# Shaping a nanobody against a bacterial outer membrane protein

The target, an outer membrane protein from Gammaproteobacteria, or possibly one domain of it: MRQLATYAALLAFLAPLAQADNLKAEVGAYRWSYDISGSVRYKSGNSADDIDVNDDLGYNDDNLNSYYVTFEHPLPVLPNIRISRTNIDSSANGRLGKTVNYGNNTFVVNDNVSSEVKLDQTDVTMYYQLFDTVLNVDLGLNAKYIDSRSRITGAISGTETADISGWVPMLYAGFGADLPFTGLSISADGSFAGYQDSTFYDYTLKASYITPWYLGVDVGYRAIRLNLDDFDNSYADIEFDGPFAGAHLKF

The starting binder, a nanobody of 126 residues: QVQLQESGGGLVQAGGSLTLSCAVSGLIFSLNVVGWFRQAPGKEREFVAAIILKTGRTYYTDSVKGRFTISRDNAKNTVFLQMNSLKPEDTAVYYCAAARPFGLRPLRRPEDYDYWGQGTQVTVSS

Structure prediction before any mutation:
Amino acid sequence: MRQLATYAALLAFLAPLAQADNLKAEVGAYRWSYDISGSVRYKSGNSADDIDVNDDLGYNDDNLNSYYVTFEHPLPVLPNIRISRTNIDSSANGRLGKTVNYGNNTFVVNDNVSSEVKLDQTDVTMYYQLFDTVLNVDLGLNAKYIDSRSRITGAISGTETADISGWVPMLYAGFGADLPFTGLSISADGSFAGYQDSTFYDYTLKASYITPWYLGVDVGYRAIRLNLDDFDNSYADIEFDGPFAGAHLKF
Amino acid sequence: QVQLQESGGGLVQAGGSLTLSCAVSGLIFSLNVVGWFRQAPGKEREFVAAIILKTGRTYYTDSVKGRFTISRDNAKNTVFLQMNSLKPEDTAVYYCAAARPFGLRPLRRPEDYDYWGQGTQVTVSS
Repeated sequence: MRQLATYAALLAFLAPLAQADNLKAEVGAYRWSYDISGSVRYKSGNSADDIDVNDDLGYNDDNLNSYYVTFEHPLPVLPNIRISRTNIDSSANGRLGKTVNYGNNTFVVNDNVSSEVKLDQTDVTMYYQLFDTVLNVDLGLNAKYIDSRSRITGAISGTETADISGWVPMLYAGFGADLPFTGLSISADGSFAGYQDSTFYDYTLKASYITPWYLGVDVGYRAIRLNLDDFDNSYADIEFDGPFAGAHLKF
Repeated sequence: QVQLQESGGGLVQAGGSLTLSCAVSGLIFSLNVVGWFRQAPGKEREFVAAIILKTGRTYYTDSVKGRFTISRDNAKNTVFLQMNSLKPEDTAVYYCAAARPFGLRPLRRPEDYDYWGQGTQVTVSS
């Protein structure tokens, strides 16, 4: 009896997979033109030691390509899955406007500094479509894997490096509307995580035009904001935000 | 449940080479990173190198970059630190450490590692 029930359960689970032409997939890519703004502080409780990423370090804007794949299926009990990759890799040169303590070093005023920020992100999003009509509502979870390096080198003040890695569980929500008779759709989706006084937002606003040939084109706006408040002696309020344009194939 | 055991330390002449091993017992898939730290007499424990187990990416402190190589044996639960062109300044007790993947963790701070080995002495003579 248990062996027959086990086989019936396995067959019920495998039946949707055997209908692979009912499984929809989307593969997309876009170029994101983002601005970098905000401030950082490390191993100091004094806000006068804040380093401005624009005025002190010389960041302004940069570009990257982001890629994703989405698997959707018709069964409401199984979640849809999206996997995406976003690799921020920016560097800058600047001149400090004040003497600051950062990490184990003191960086002196007017020192010429060079810096880099790498923020490699892999997102695994699992979500359910609660409403799939003219209006779409998605809810789920996102696990964001982060592999990050931040480095500041002063010509006379030395070098400080911070490397951070790990998974961040986040809440996910998505909203969308199809505009009838136009082939256009609009959507908003995002992920949020909070831990004590620190927060992490990653959201996207998008408009899409979908052709009958499996091809869609996309334009939109993405923002990633990291607010650290005494997270392991780190204080940060950094934002990456800007427009993107891209395309996708939907099967 | 995770335990780390270093081996391979010893006495070596300046300019020589030495390979340290960190054997990981327990659930290695529950770990994100394995790092090497060192502590010279009278000094605080300092970061040497780290490897992200899932991706194989490596990180080094500046003073060892180009001389030391951290690697992993995919078939065994062992992480290696190959130390070449050793200098007397490299003399220290070397510790293997590991951290779990949950939450963001600085890789260069000893306080952010969950598991530690006993340490192995490396002495570089002139």

The site lies mostly on the target's strands, taking in Arg85, Asp120, Tyr145 through Arg149, Arg151, Thr161 and Asp163 through Pro169, along with Asp232 in a loop. The nanobody meets it with its three binding loops, CDR1, CDR2 and CDR3, and a little framework. Residues are numbered sequentially along each chain, not by an antibody scheme.

All structures and effects here come from computation, and none from experiment. Each round makes one swap in the working design, the best binder so far, and is judged against it.

## CDR1 and CDR2 near target Tyr145

Does Asn32Asp raise, lower or preserve predicted binding? It lowers it. The binder's Asn32, in CDR1, hydrogen-bonds to target Tyr145 and Ser165 and rests against the tyrosine. With aspartate, the complex can no longer be modelled with confidence. The side chains are almost the same shape, so the likely cause is trading a neutral amide, which can donate hydrogen bonds, for a charged group that only accepts them.

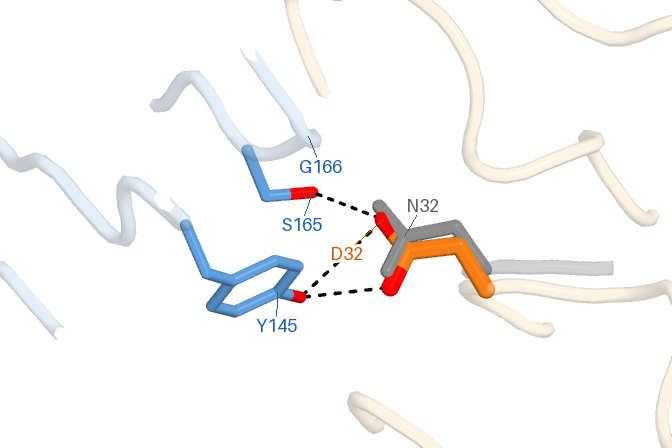
Asn32Asp beside target Tyr145, Ser165 and Gly166, with the old side chain gray, the new one orange and target residues blue. Only one of the repeated predictions is pictured each time, with dashes for its possible hydrogen bonds; the description keeps to bonds found in a majority of the models.

What is the call on Ile52Met: keep, cut or indifferent? Cut, as predicted binding worsens. Ile52, in the binder's CDR2, only grazes target Tyr145, Asp147 and Ser165, yet the methionine variant has no reliable placement. Such light contacts hardly explain the loss, though a flexible, unbranched chain may fit this space less well than a branched one.

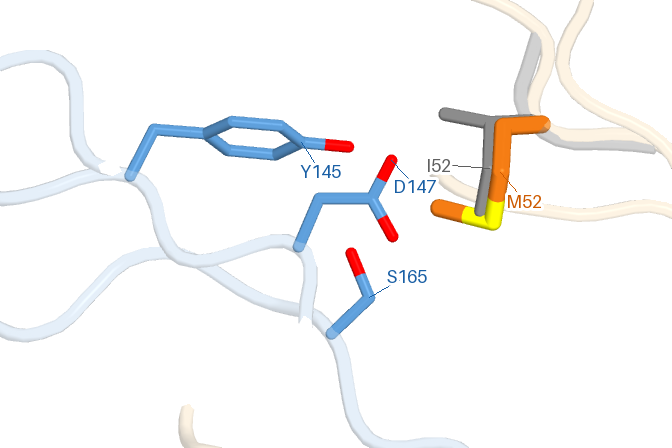
Ile52Met with target Tyr145, Asp147 and Ser165.

## CDR3 around target Asp163

Is Pro106Ala predicted to strengthen or weaken binding? It is predicted to strengthen it, and the variant becomes the working design. The binder's proline lies against target Asp232, whereas alanine gives that up and brushes Asp163 and Ile164. The gain is not obvious from these contacts. Perhaps removing the ring lets CDR3 settle more comfortably along the target strand.

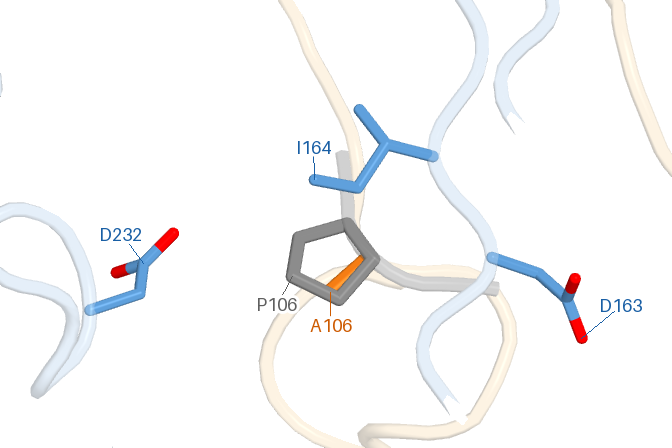
Pro106Ala with target Asp163, Ile164 and Asp232.

Is the Arg108Tyr variant a worse binder than the working design? Yes, it is predicted to be far worse. The binder's Arg108 lies against target Thr161 and Asp163 and forms a salt bridge with the aspartate. Tyrosine offers bulk but no positive charge, and no convincing complex emerges. This suggests that filling the space cannot replace the charge pair.

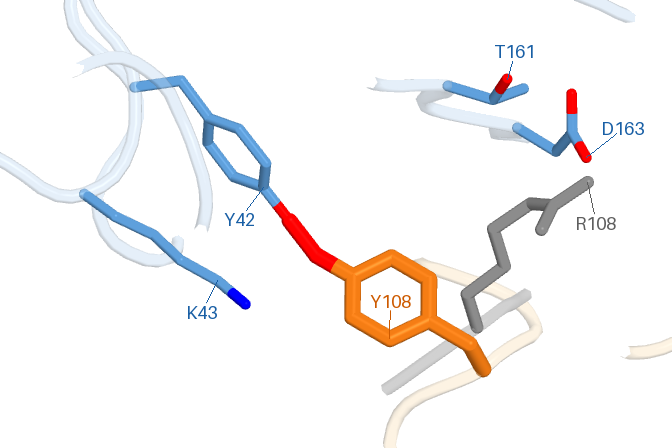
Arg108Tyr with target Tyr42, Lys43, Thr161 and Asp163.

Is Arg108Gly predicted to bind more strongly? No, it appears to bind far more weakly, again without a trustworthy placement. Glycine has nothing with which to reach target Thr161 or Asp163. Since a large neutral residue and a tiny one fare alike, the lost salt bridge is the simplest shared explanation.

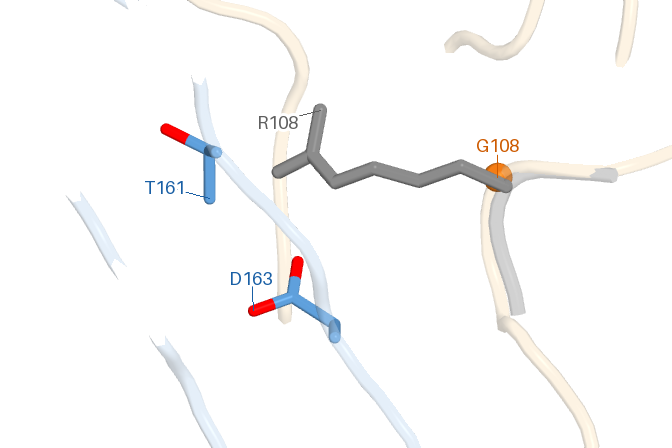
Arg108Gly with target Thr161 and Asp163.

Does Leu107Trp raise, lower or preserve predicted binding? It lowers it sharply. The binder's Leu107 makes a backbone hydrogen bond with target Asp163, while its side chain sits against Asp163 and Ser165. With tryptophan, the binding arrangement becomes uncertain. Its double ring is probably too large for a spot where the backbones must come close.

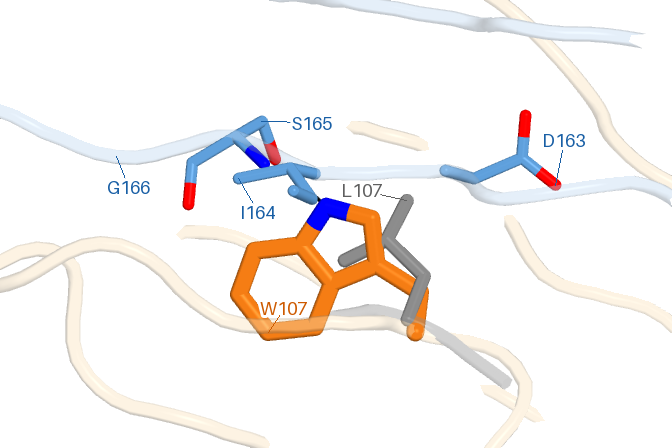
Leu107Trp with target Asp163, Ile164, Ser165 and Gly166.

Should Leu107Phe be kept or cut, or does it make no difference? It should be cut, because computed binding worsens, though less than with tryptophan. Phenylalanine retains the backbone bond to target Asp163 and the packing against Asp163 and Ser165, and it even adds Ile164. More contact is therefore not necessarily better. A flat, rigid ring may simply suit this surface less well than leucine does.

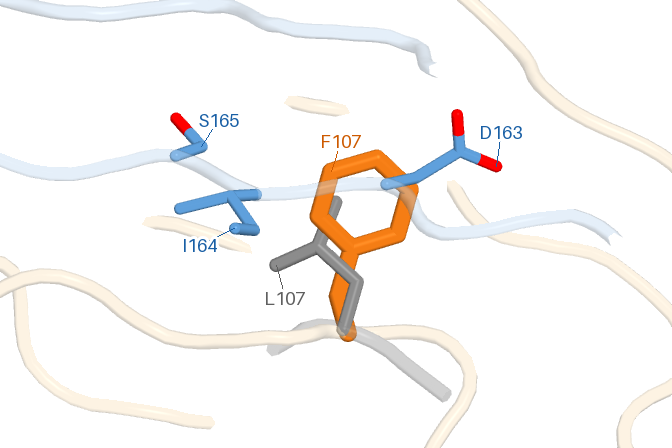
Leu107Phe with target Asp163, Ile164 and Ser165.

## CDR2 at target Asp120 and Asp147

Is Arg57Lys predicted to strengthen or weaken binding? Neither, since predicted binding stays about the same, and the working design keeps arginine. The binder's Arg57 forms salt bridges with target Asp120 and Asp147 and also presses against Asp147. Lysine preserves the bridges but loses that packing, and the binder's Tyr59 loses its packing against target Arg149. The charge seems to matter more than the exact group that carries it.

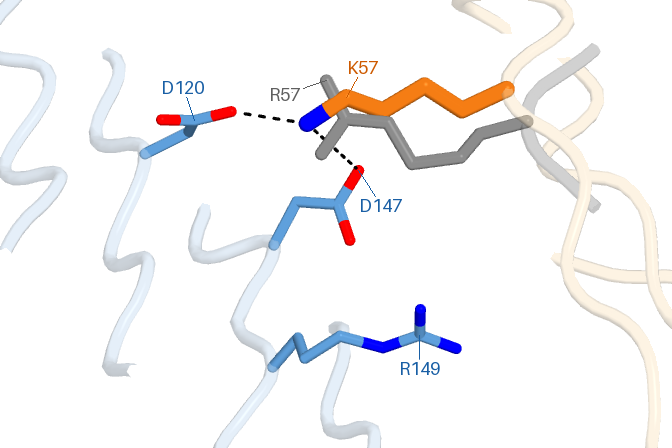
Arg57Lys with target Asp120, Asp147 and Arg149.

## CDR3 along the target strand

Is Gly103Thr worse at binding than the working design? Yes, it is modelled as worse. The binder's Gly103 makes a backbone hydrogen bond with target Trp167. Threonine loses that bond and only skims Ser165, Gly166 and Trp167. Glycine permits close approaches and backbone angles that are difficult for a residue branched so near the main chain, which may be why the pairing comes apart.

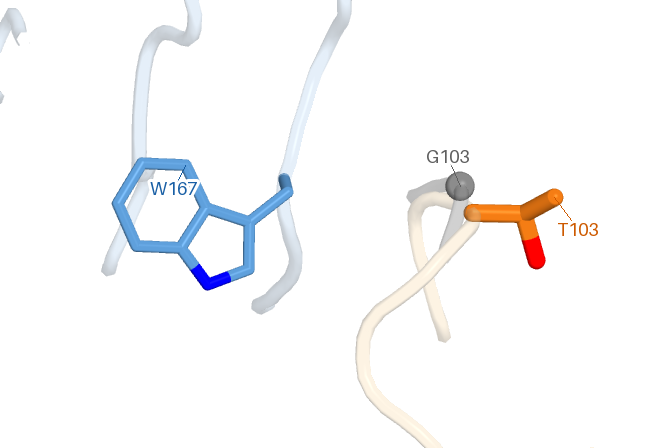
Gly103Thr with target Trp167.

Is Leu107Glu predicted to bind more strongly? No, it appears to bind much more weakly. In place of leucine's backbone bond and packing at target Asp163 and Ser165, the glutamate variant offers no dependable arrangement. A negative charge next to Asp163 would be expected to repel it. Taken with the aromatic swaps, this suggests that the position needs a side chain both nonpolar and moderate in size.

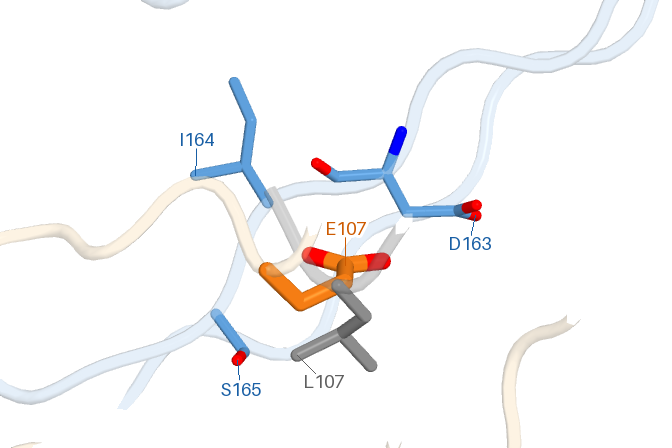
Leu107Glu with target Asp163, Ile164 and Ser165.

Does Pro101Lys raise, lower or preserve predicted binding? It lowers it greatly, and the nanobody cannot be placed with confidence. The backbone of the binder's Pro101 hydrogen-bonds to that of target Trp167. Lysine has the same backbone carbonyl, so the likelier loss is the ring that holds it in position, although the added charge could also contribute. Proline is dispensable at 106 but apparently valuable here.

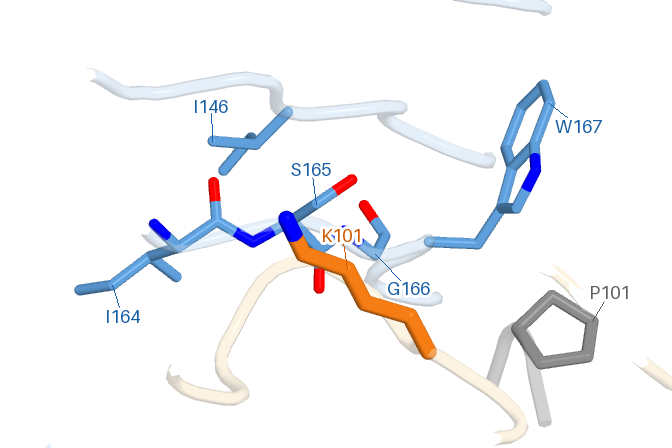
Pro101Lys, laid onto the earlier design's pose, with target Ile146, Ile164, Ser165, Gly166 and Trp167.

## CDR2 facing the target's aspartates

Is Arg57Gly one to keep, one to cut or a matter of indifference? It is one to cut, as binding is expected to worsen. The salt bridges to target Asp120 and Asp147 disappear, along with the packing on Asp147, and glycine makes no lasting contact in their place. Given that lysine is tolerated, the missing positive charge is the probable cause.

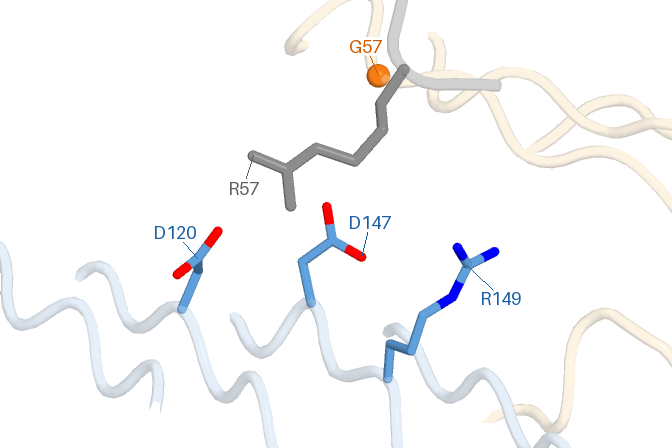
Arg57Gly with target Asp120, Asp147 and Arg149.

Is Arg57Asp predicted to strengthen or weaken binding? It is predicted to weaken it severely, leaving no credible model of the complex. Where arginine pairs with target Asp120 and Asp147, aspartate would face them with a like charge. The order of the variants fits an electrostatic reading: positive residues do best, a neutral one does worse and a negative one does worst.

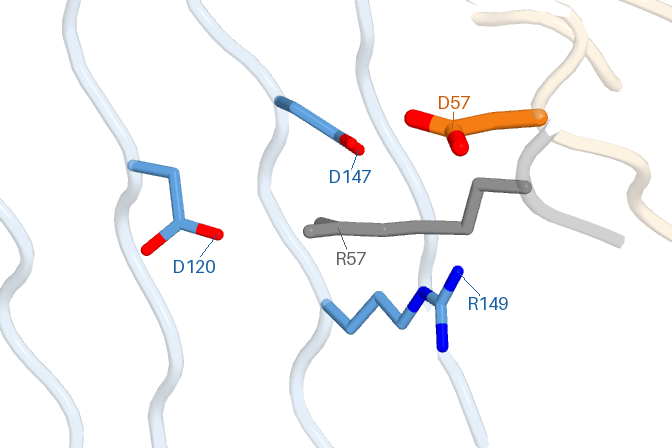
Arg57Asp with target Asp120, Asp147 and Arg149.

## CDR3 on the nonpolar patch

Is Leu104Met a worse binder than the working design? Yes, it is predicted to be worse. The binder's Leu104 nestles among target Ile146, Ile164, Gly166, Val168 and Phe231. Methionine still reaches Ile146, Ile164 and Val168 but loses Gly166 and Phe231. Both side chains are nonpolar, so the difference probably lies in shape, with leucine's forked end covering the patch more fully.

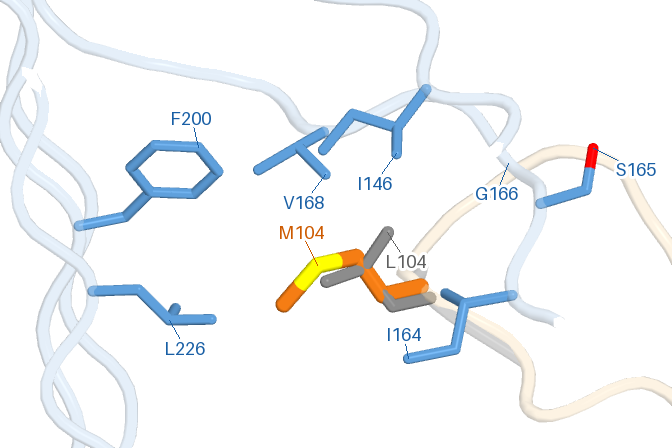
Leu104Met with target Ile146, Ile164, Ser165, Gly166, Val168, Phe200 and Leu226.

## CDR2 at the rim of the site

Is Lys54Phe predicted to bind more strongly? Yes, it appears to, and it joins Pro106Ala in the working design. Neither lysine nor phenylalanine at this binder position touches the target consistently, so direct contacts do not account for the gain. Removing a charge or altering the loop's preferred shape could be responsible, but both are conjecture.

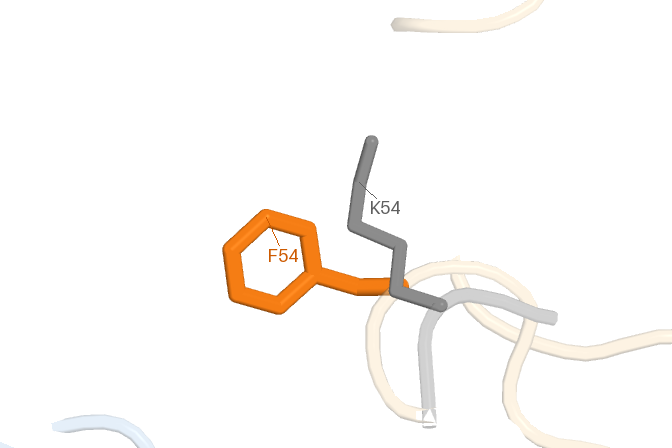
Lys54Phe, with no target residue close enough to be drawn.

Does Ile52Leu raise, lower or preserve predicted binding? It raises it, and the swap is carried forward. Isoleucine in the working design only grazes target Tyr145 and Ser165, while leucine packs against Asp147 and Ser165. Its neighbors in the binder also engage, with Phe54 now resting on target Trp167 and Thr55 on Tyr145. Moving the branch one carbon outward seems to seat CDR2 better. Methionine, tried in the starting design, has no branch, so shape looks more important here than nonpolar character alone.

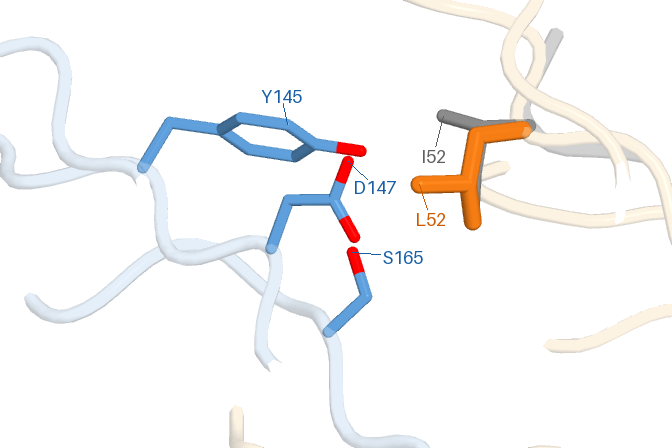
Ile52Leu with target Tyr145, Asp147 and Ser165.

## What the target wants

The best design carries Ile52Leu/Lys54Phe/Pro106Ala. It is predicted to bind far better than the starting nanobody, and its interface is modelled with confidence.

Its sequence is: QVQLQESGGGLVQAGGSLTLSCAVSGLIFSLNVVGWFRQAPGKEREFVAAILLFTGRTYYTDSVKGRFTISRDNAKNTVFLQMNSLKPEDTAVYYCAAARPFGLRALRRPEDYDYWGQGTQVTVSS

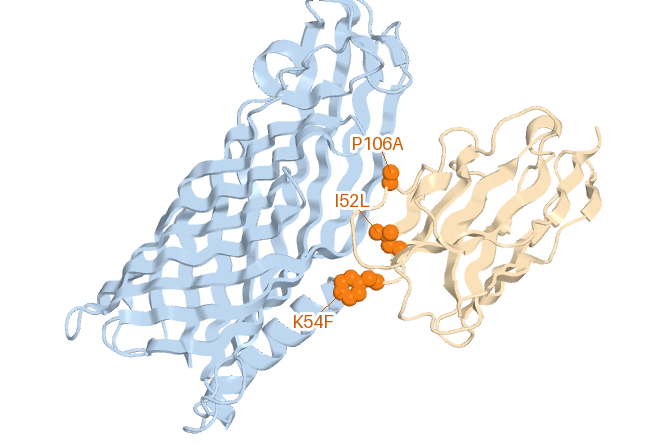
The whole final complex, with the target pale blue, the binder pale orange and the side chains that differ from the start shown as orange spheres.

The predictions favor a CDR3 that runs closely along the target strand, with the backbone of binder Pro101 and Gly103 bonded to target Trp167, Arg105 to Ser165 and Leu107 to Asp163. They favor keeping proline at 101 and glycine at 103, and prefer alanine to proline at 106. Leucine is the best side chain tried at 104, on the nonpolar patch, and at 107, where aromatic rings and negative charge are best avoided.

The target's aspartates call for positive partners: arginine or lysine at binder position 57 for Asp120 and Asp147, and arginine at 108 for Asp163. Removing either charge lowers predicted binding, and reversing it at 57 is worse still.

Around target Tyr145, Ser165 and Trp167, the predictions favor neutral asparagine over aspartate at binder position 32, leucine over isoleucine or methionine at 52, and phenylalanine over lysine at 54. Throughout, they reward a matching shape and charge more than added bulk.